Reshaping an antibody against a phage tail fiber protein

The starting design is an antibody Fv that sits against loops and neighboring strands of the L-shaped tail fiber protein from an unclassified Yonginvirus. All structures and binding effects described here are computed, not measured.

Target sequence: MSILQHSKGATFNYVFDIPDTIGNGFFRKWKATAQIRKANNNLPSGMIAQLQCYWTNESTTKQLVLSHDLTDNWPVGLAEFDVLFESVDGQSMRSSIMPVQIVRGVTQR

Starting design: VH: QVQLQESGPGLVKPSETLSLTCTVSGYSLTRPGYWGWIRQPPGKGLEWIGSIDYEGETYYNPSLKTRVTISVDTSKNQFSLKLSSVTAADTAVYYCARGYEYYNERLKEKFIVLSIWGQGTMVTVSS VL: QSALTQPPSASGSPGQSVTISCTGTSSDVGGLDSISWYQQHPGKAPKLMIYEVSERPSGVPDRFSGSKSGNTASLTVSGLQAEDEADYYCSSEVSKAHFVFGGGTKLTVL

Backbone model:
Amino acid sequence: MSILQHSKGATFNYVFDIPDTIGNGFFRKWKATAQIRKANNNLPSGMIAQLQCYWTNESTTKQLVLSHDLTDNWPVGLAEFDVLFESVDGQSMRSSIMPVQIVRGVTQR
Amino acid sequence: QVQLQESGPGLVKPSETLSLTCTVSGYSLTRPGYWGWIRQPPGKGLEWIGSIDYEGETYYNPSLKTRVTISVDTSKNQFSLKLSSVTAADTAVYYCARGYEYYNERLKEKFIVLSIWGQGTMVTVSS
Amino acid sequence: QSALTQPPSASGSPGQSVTISCTGTSSDVGGLDSISWYQQHPGKAPKLMIYEVSERPSGVPDRFSGSKSGNTASLTVSGLQAEDEADYYCSSEVSKAHFVFGGGTKLTVL
Repeated sequence: MSILQHSKGATFNYVFDIPDTIGNGFFRKWKATAQIRKANNNLPSGMIAQLQCYWTNESTTKQLVLSHDLTDNWPVGLAEFDVLFESVDGQSMRSSIMPVQIVRGVTQR
Repeated sequence: QVQLQESGPGLVKPSETLSLTCTVSGYSLTRPGYWGWIRQPPGKGLEWIGSIDYEGETYYNPSLKTRVTISVDTSKNQFSLKLSSVTAADTAVYYCARGYEYYNERLKEKFIVLSIWGQGTMVTVSS
Repeated sequence: QSALTQPPSASGSPGQSVTISCTGTSSDVGGLDSISWYQQHPGKAPKLMIYEVSERPSGVPDRFSGSKSGNTASLTVSGLQAEDEADYYCSSEVSKAHFVFGGGTKLTVL
């Protein structure tokens, strides 16, 4: 089984598929936030980045894109991310933790 | 589930300071968010008193600004209201509320709505 | 003195529709894009029924709907039920985290 790999300096993109057991449009108007952190590190110093979140289709809420453009300064090593969904009435749901191995790039600019 | 609960003395003497605390459960006050105080005199309408955000920035109703202080205690997950120099006109039910930030796609702007309210606590100003 | 004006009362019979208006009276409320509506039963806290003009939180029946036209926002309660008898307040964010409320409308179910 392979862990997701990200080469630092490339644009980070990940498409998170919402499980089929959750109906279409369930997360409409929910706030989605996502952070990538050094693995097992909830301290402020463990924060790598706040990820941009947007749906490929706002009506169906089936695929959430997580992205970050500037990853040149990301630390090499094991990292992880998840998504926190929050509704206006105070409900919250959290995705599974996704591990990612950050590696150095070889090709220079 | 996010819940808010007001607490504090129900009776305050004129010219003294009204002091209330809102205890928040189900959401950390260190996370991004907005927190407000609203009051309602008996038989009257709702009046916004002020708000505080997670960074400590305060927003006050201009009509009350000189008498109002709102603060946060993140270690207790509470935010508080102090209203100085009270008179009988300050007799009201006091509510705390959570401000939920949302994005309006058409305007490309963020707005806040007071989405979750405490049950309210009655404060009477009387000798 | 409120930047939002509501009628003091409204009424309807069970099963009918009632519309409560909320009119902006100053530039501070802008285009009413952040209008929210609260229901308050006697002795209870306000409950959010509508936000962002027409968005309904989970658990609010779809017979409650919101709209706006010009400088007037409207809350419509269709299929009126006895439990809908309450006070209704509109509210707007006039600047960041700064709110104003309408004077309230007492809805009576006949």

Heavy and light chain residues carry the prefixes H: and L:, and target residues carry none. Numbering is sequential along each chain and follows no antibody scheme.

In CDR-H3, H:Y100 hydrogen-bonds to the backbone of K29 and E86 and rests against S87 and V88. H:S115, L:Y51 and L:P57 also gather around V88. Salt bridges join H:R31 to E86, L:E52 to K29, and L:E55 to R28. Each mutant is built from and compared with the best design so far, called the reference.

H:S115Q + L:E52W: probably a much worse binder. In the reference, the small serine touches V88 and hydrogen-bonds to its backbone, while the glutamate pairs with K29. Glutamine may be too long, and tryptophan replaces the charge with bulk. The mutant has no reliable pose, so these explanations are inferences.

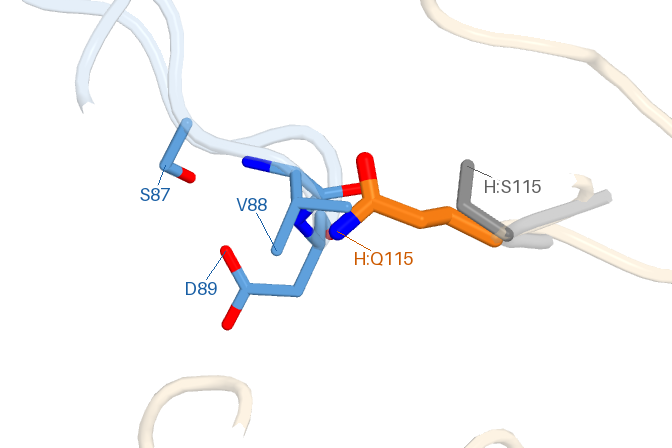
H:S115Q near S87, V88 and D89, overlaid on the earlier pose, with the old side chain gray, the new one orange and target residues blue. Only one of the repeated predictions is pictured each time, with dashes for its possible hydrogen bonds; the description keeps to bonds found in a majority of the models.

If the binder takes on H:R31K + H:R98K + H:I116D, the complex is predicted to form far less readily. H:R31 pairs with E86, H:R98 grazes the same region, and H:I116 lies against D89. Lysine keeps the charge but has less reach than arginine, and the new aspartate could repel D89. No dependable model shows which matters.

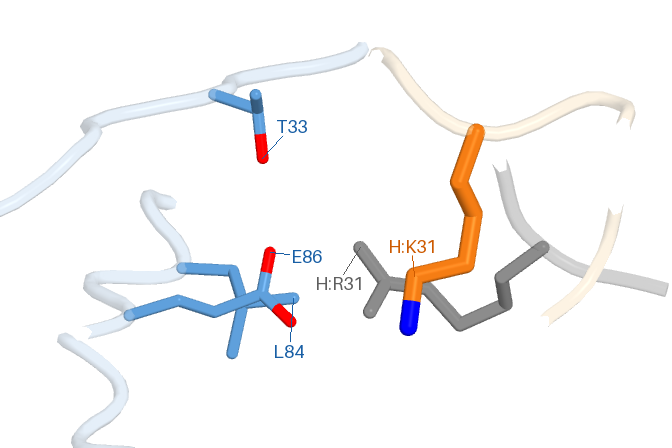
H:R31K with target residues T33, L84 and E86.

The H:E101Q + L:E52D mutant shows far poorer predicted binding. H:E101 bonds to K31 through its backbone, which glutamine could also do, although the charge near that lysine disappears. At L:52, aspartate may be too short to reach K29. The mutant's placement is too uncertain to check either idea.

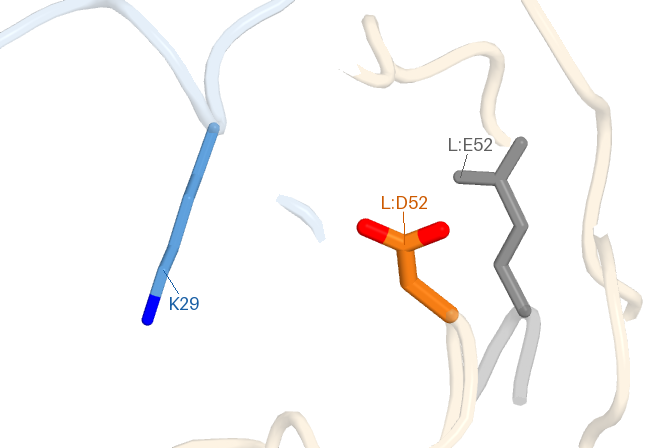
L:E52D beside target residue K29.

With H:S115E + L:P57L, the antibody is expected to bind much worse, and it finds no convincing pose. Both original residues touch V88. Glutamate brings length and negative charge near D89, while leucine replaces a compact, rigid ring. Either could spoil the fit around the valine.

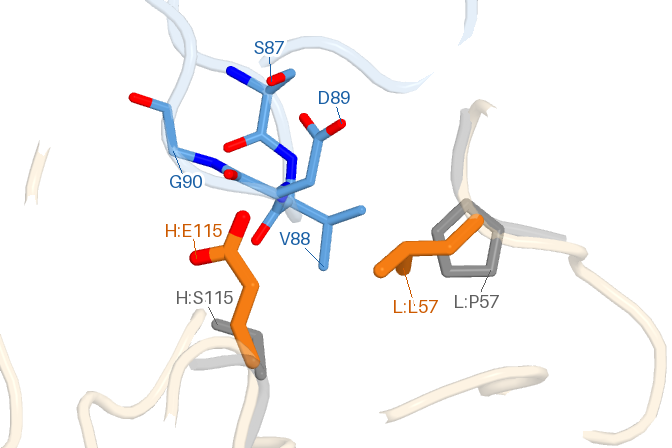
H:S115E + L:P57L overlaid on the earlier pose, with S87, V88, D89 and G90.

When H:Y103T + L:Y51M modifies the binder, predicted affinity falls. H:Y103 only brushes K29, whereas the framework residue L:Y51 leans on V88. Flexible methionine may cover the valine less well than a flat ring, though the new contacts cannot be modelled with confidence.

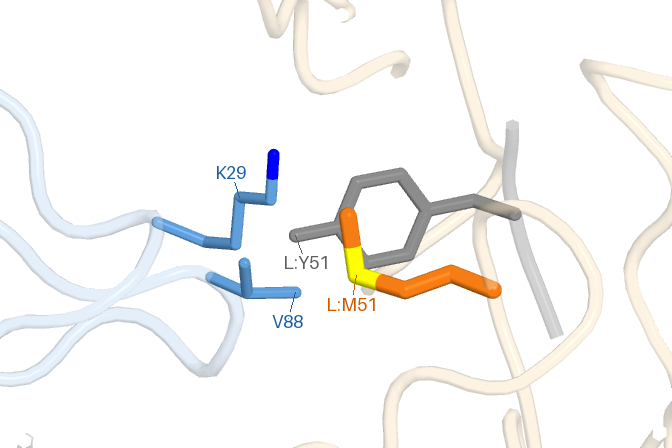
L:Y51M with target residues K29 and V88.

The affinity of H:Y27F + H:R98G + L:E55D probably sinks below that of the reference. The first two swaps remove a hydroxyl and a positive charge from the vicinity of E86. The third shortens the acid that pairs with R28 and touches K29. Each could weaken polar pairing, but no trustworthy pose emerges.

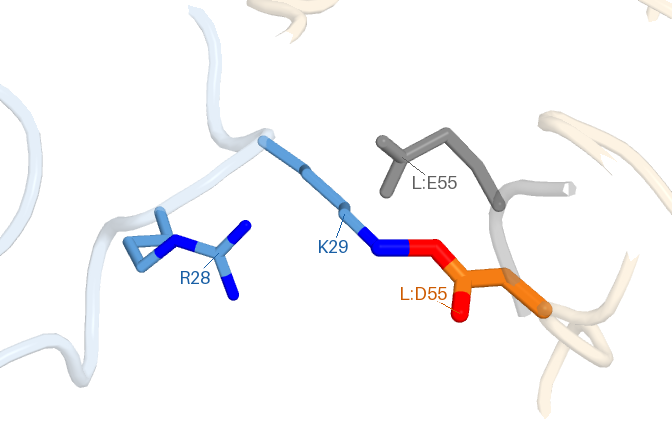
L:E55D with target residues R28 and K29.

H:E55Q + H:Y100H: probably a better binder. H:55 has no lasting target contact before or after. Histidine at H:100 keeps the bond to the K29 backbone and the packing on S87 and V88, gives up the bond to E86, and adds contact with W30. Nearby, H:Y27 now hydrogen-bonds to E86, and H:R31 leaves E86 for L84. H:E101 loses its backbone bond to K31, and H:I116 loses contact with D89. The smaller polar ring plausibly lets the interface resettle, though its effect is not isolated. Both swaps enter the reference.

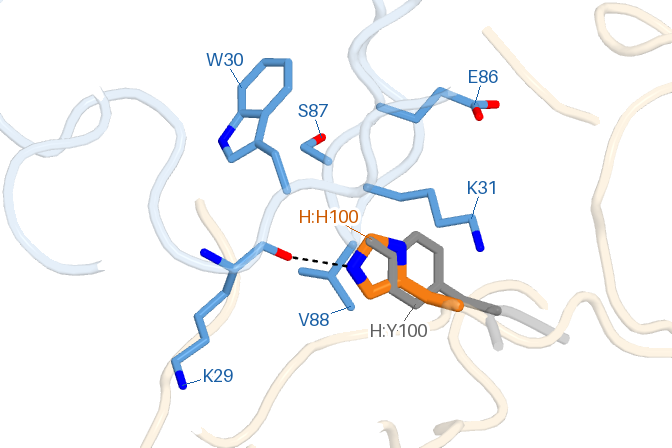
H:Y100H with K29, W30, K31, E86, S87 and V88 of the target.

If the binder undergoes H:Y54F + H:H100F + L:S54D, the complex is predicted to form less readily. Phenylalanine at H:100 packs against K31, E86, S87 and V88, but loses W30 and the hydrogen bond to K29. Both tyrosine and histidine make that bond, which suggests a need for a polar ring. H:54 loses a faint touch on Q50, and L:54 stays off the target. Contacts with L84, T33 and E58 also disappear.

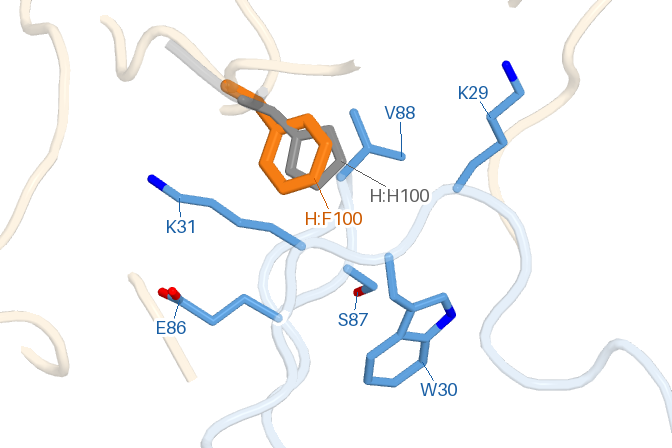
H:H100F with K29, W30, K31, E86, S87 and V88 of the target.

The H:R31Q + H:Y103F mutant shows essentially unchanged predicted binding. Glutamine removes a positive charge near R94 but gives up packing on L84, merely grazing Q35. Phenylalanine keeps the backbone bond to K29 and the contact with E58 that H:Y103 makes in this reference. H:P32 gains a backbone bond to K31 while H:E101 loses its salt bridge there, so gains and losses may cancel.

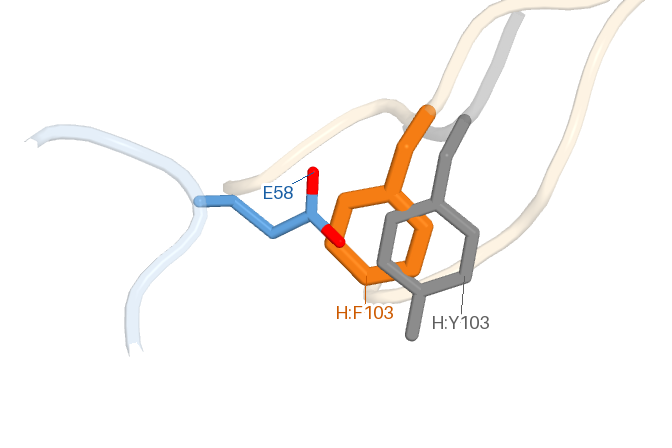
H:Y103F beside target residue E58.

With H:Y27S + H:E101D + L:Y51R, the antibody is expected to bind much worse, and its pose is unresolved. Serine removes the ring that lies against and bonds to E86. Aspartate shortens the partner of K31. Arginine puts a positive charge where tyrosine covers K29 and V88, a likely mismatch with both.

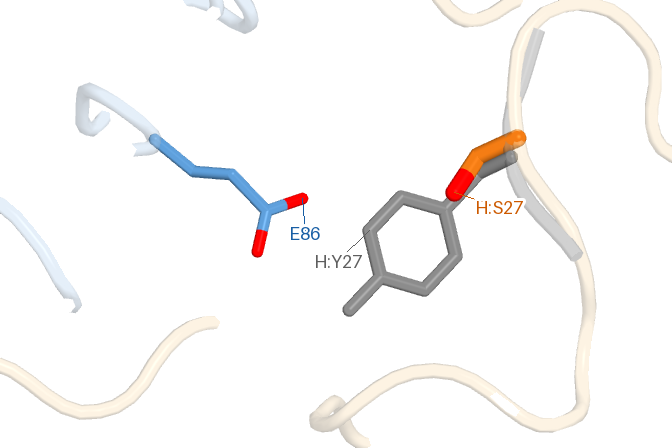
H:Y27S overlaid on the earlier pose, beside E86.

When H:Y27L + H:S115R modifies the binder, predicted affinity falls sharply, leaving no credible pose. Leucine cannot hydrogen-bond to E86, and arginine is much larger than the serine beside V88. Neutral, negative and positive replacements at H:115 have now all accompanied large losses. This points to crowding, although each came with another swap.

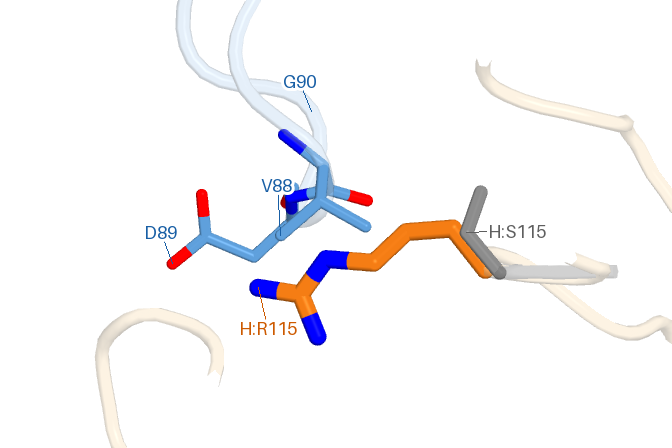
H:S115R overlaid on the earlier pose, with V88, D89 and G90.

The affinity of H:E101D + H:Y103D probably stays level with the reference. Aspartate at H:101 still pairs with K31, so the earlier loss involving this swap more likely came from H:Y27S or L:Y51R. H:D103 keeps the backbone bond to K29 and still touches E58, despite their like charges. H:Y27 loses its hydrogen bond to E86 with little apparent cost.

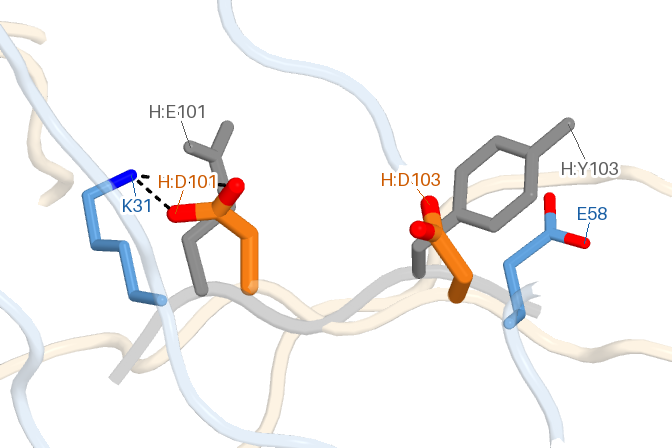
H:E101D + H:Y103D with target residues K31 and E58.

H:R31Y + H:F111S + L:S54D: probably a better binder. Tyrosine removes the positive charge near R94 and lightly touches Q35 and L84, while the other two positions stay clear of the target. H:P32 gains a backbone bond to K31, and H:E105 trades contact with E58 for a salt bridge to R28. However, H:R98 approaches the like-charged K31, H:E101 loses its salt bridge, and H:S115 loses its hydrogen bond. These mixed changes do not clearly explain the gain. All three swaps are carried forward.

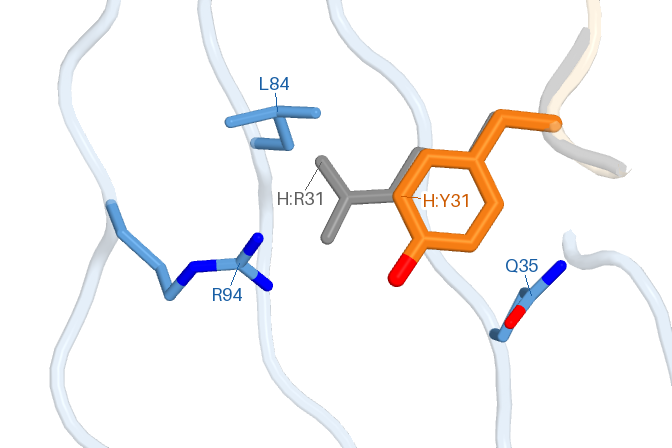
H:R31Y with target residues Q35, L84 and R94.

If the binder undergoes H:Y103F + L:Y51F, the complex is predicted to form more readily. Each swap removes only a hydroxyl. H:F103 retains its contacts with K29 and E58, and L:F51 still covers K29 and V88. A less polar ring may suit the valine and the hydrocarbon stem of the lysine, but the unchanged contacts leave the cause open. Both swaps are kept.

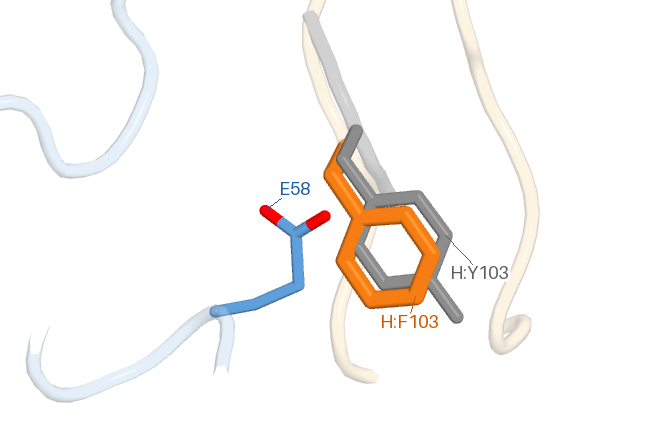
H:Y103F beside target residue E58.

This mutant is the best design overall. It is predicted to bind far better than the start, with moderate confidence in its interface.

Final design: VH: QVQLQESGPGLVKPSETLSLTCTVSGYSLTYPGYWGWIRQPPGKGLEWIGSIDYQGETYYNPSLKTRVTISVDTSKNQFSLKLSSVTAADTAVYYCARGHEYFNERLKEKSIVLSIWGQGTMVTVSS VL: QSALTQPPSASGSPGQSVTISCTGTSSDVGGLDSISWYQQHPGKAPKLMIFEVDERPSGVPDRFSGSKSGNTASLTVSGLQAEDEADYYCSSEVSKAHFVFGGGTKLTVL

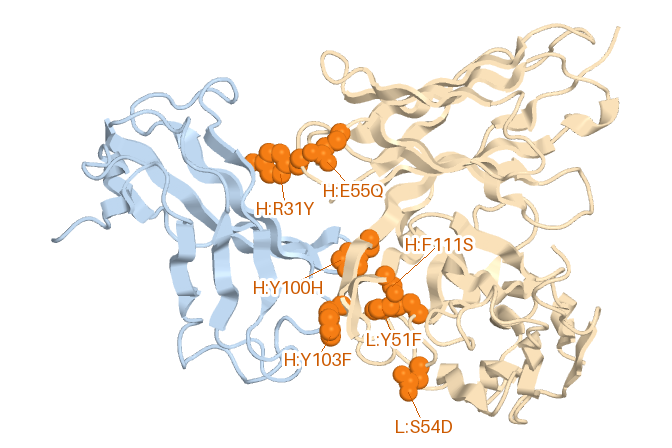
The final complex, with the target pale blue, the binder pale orange and side chains that differ from the start as orange spheres.

The predictions favor a binder that grips two target stretches, R28 to K31 and E86 to D89. At the center, they favor histidine at H:100, bonding to the K29 backbone while packing against W30, K31, S87 and V88. Around V88, they favor a small residue at H:115, an aromatic ring at L:51 and proline at L:57. Glutamates at L:52 and L:55 meet K29 and R28, while H:Y27 and H:R98 attend E86. An uncharged ring suits H:31, and H:103, which bonds through its backbone, tolerates varied side chains.

The changes to avoid are bulk at H:115, shortened or missing light chain acids, loss of the ring at H:27 or L:51, and a nonpolar ring at H:100. Because every mutant combines swaps, each of these preferences remains an inference.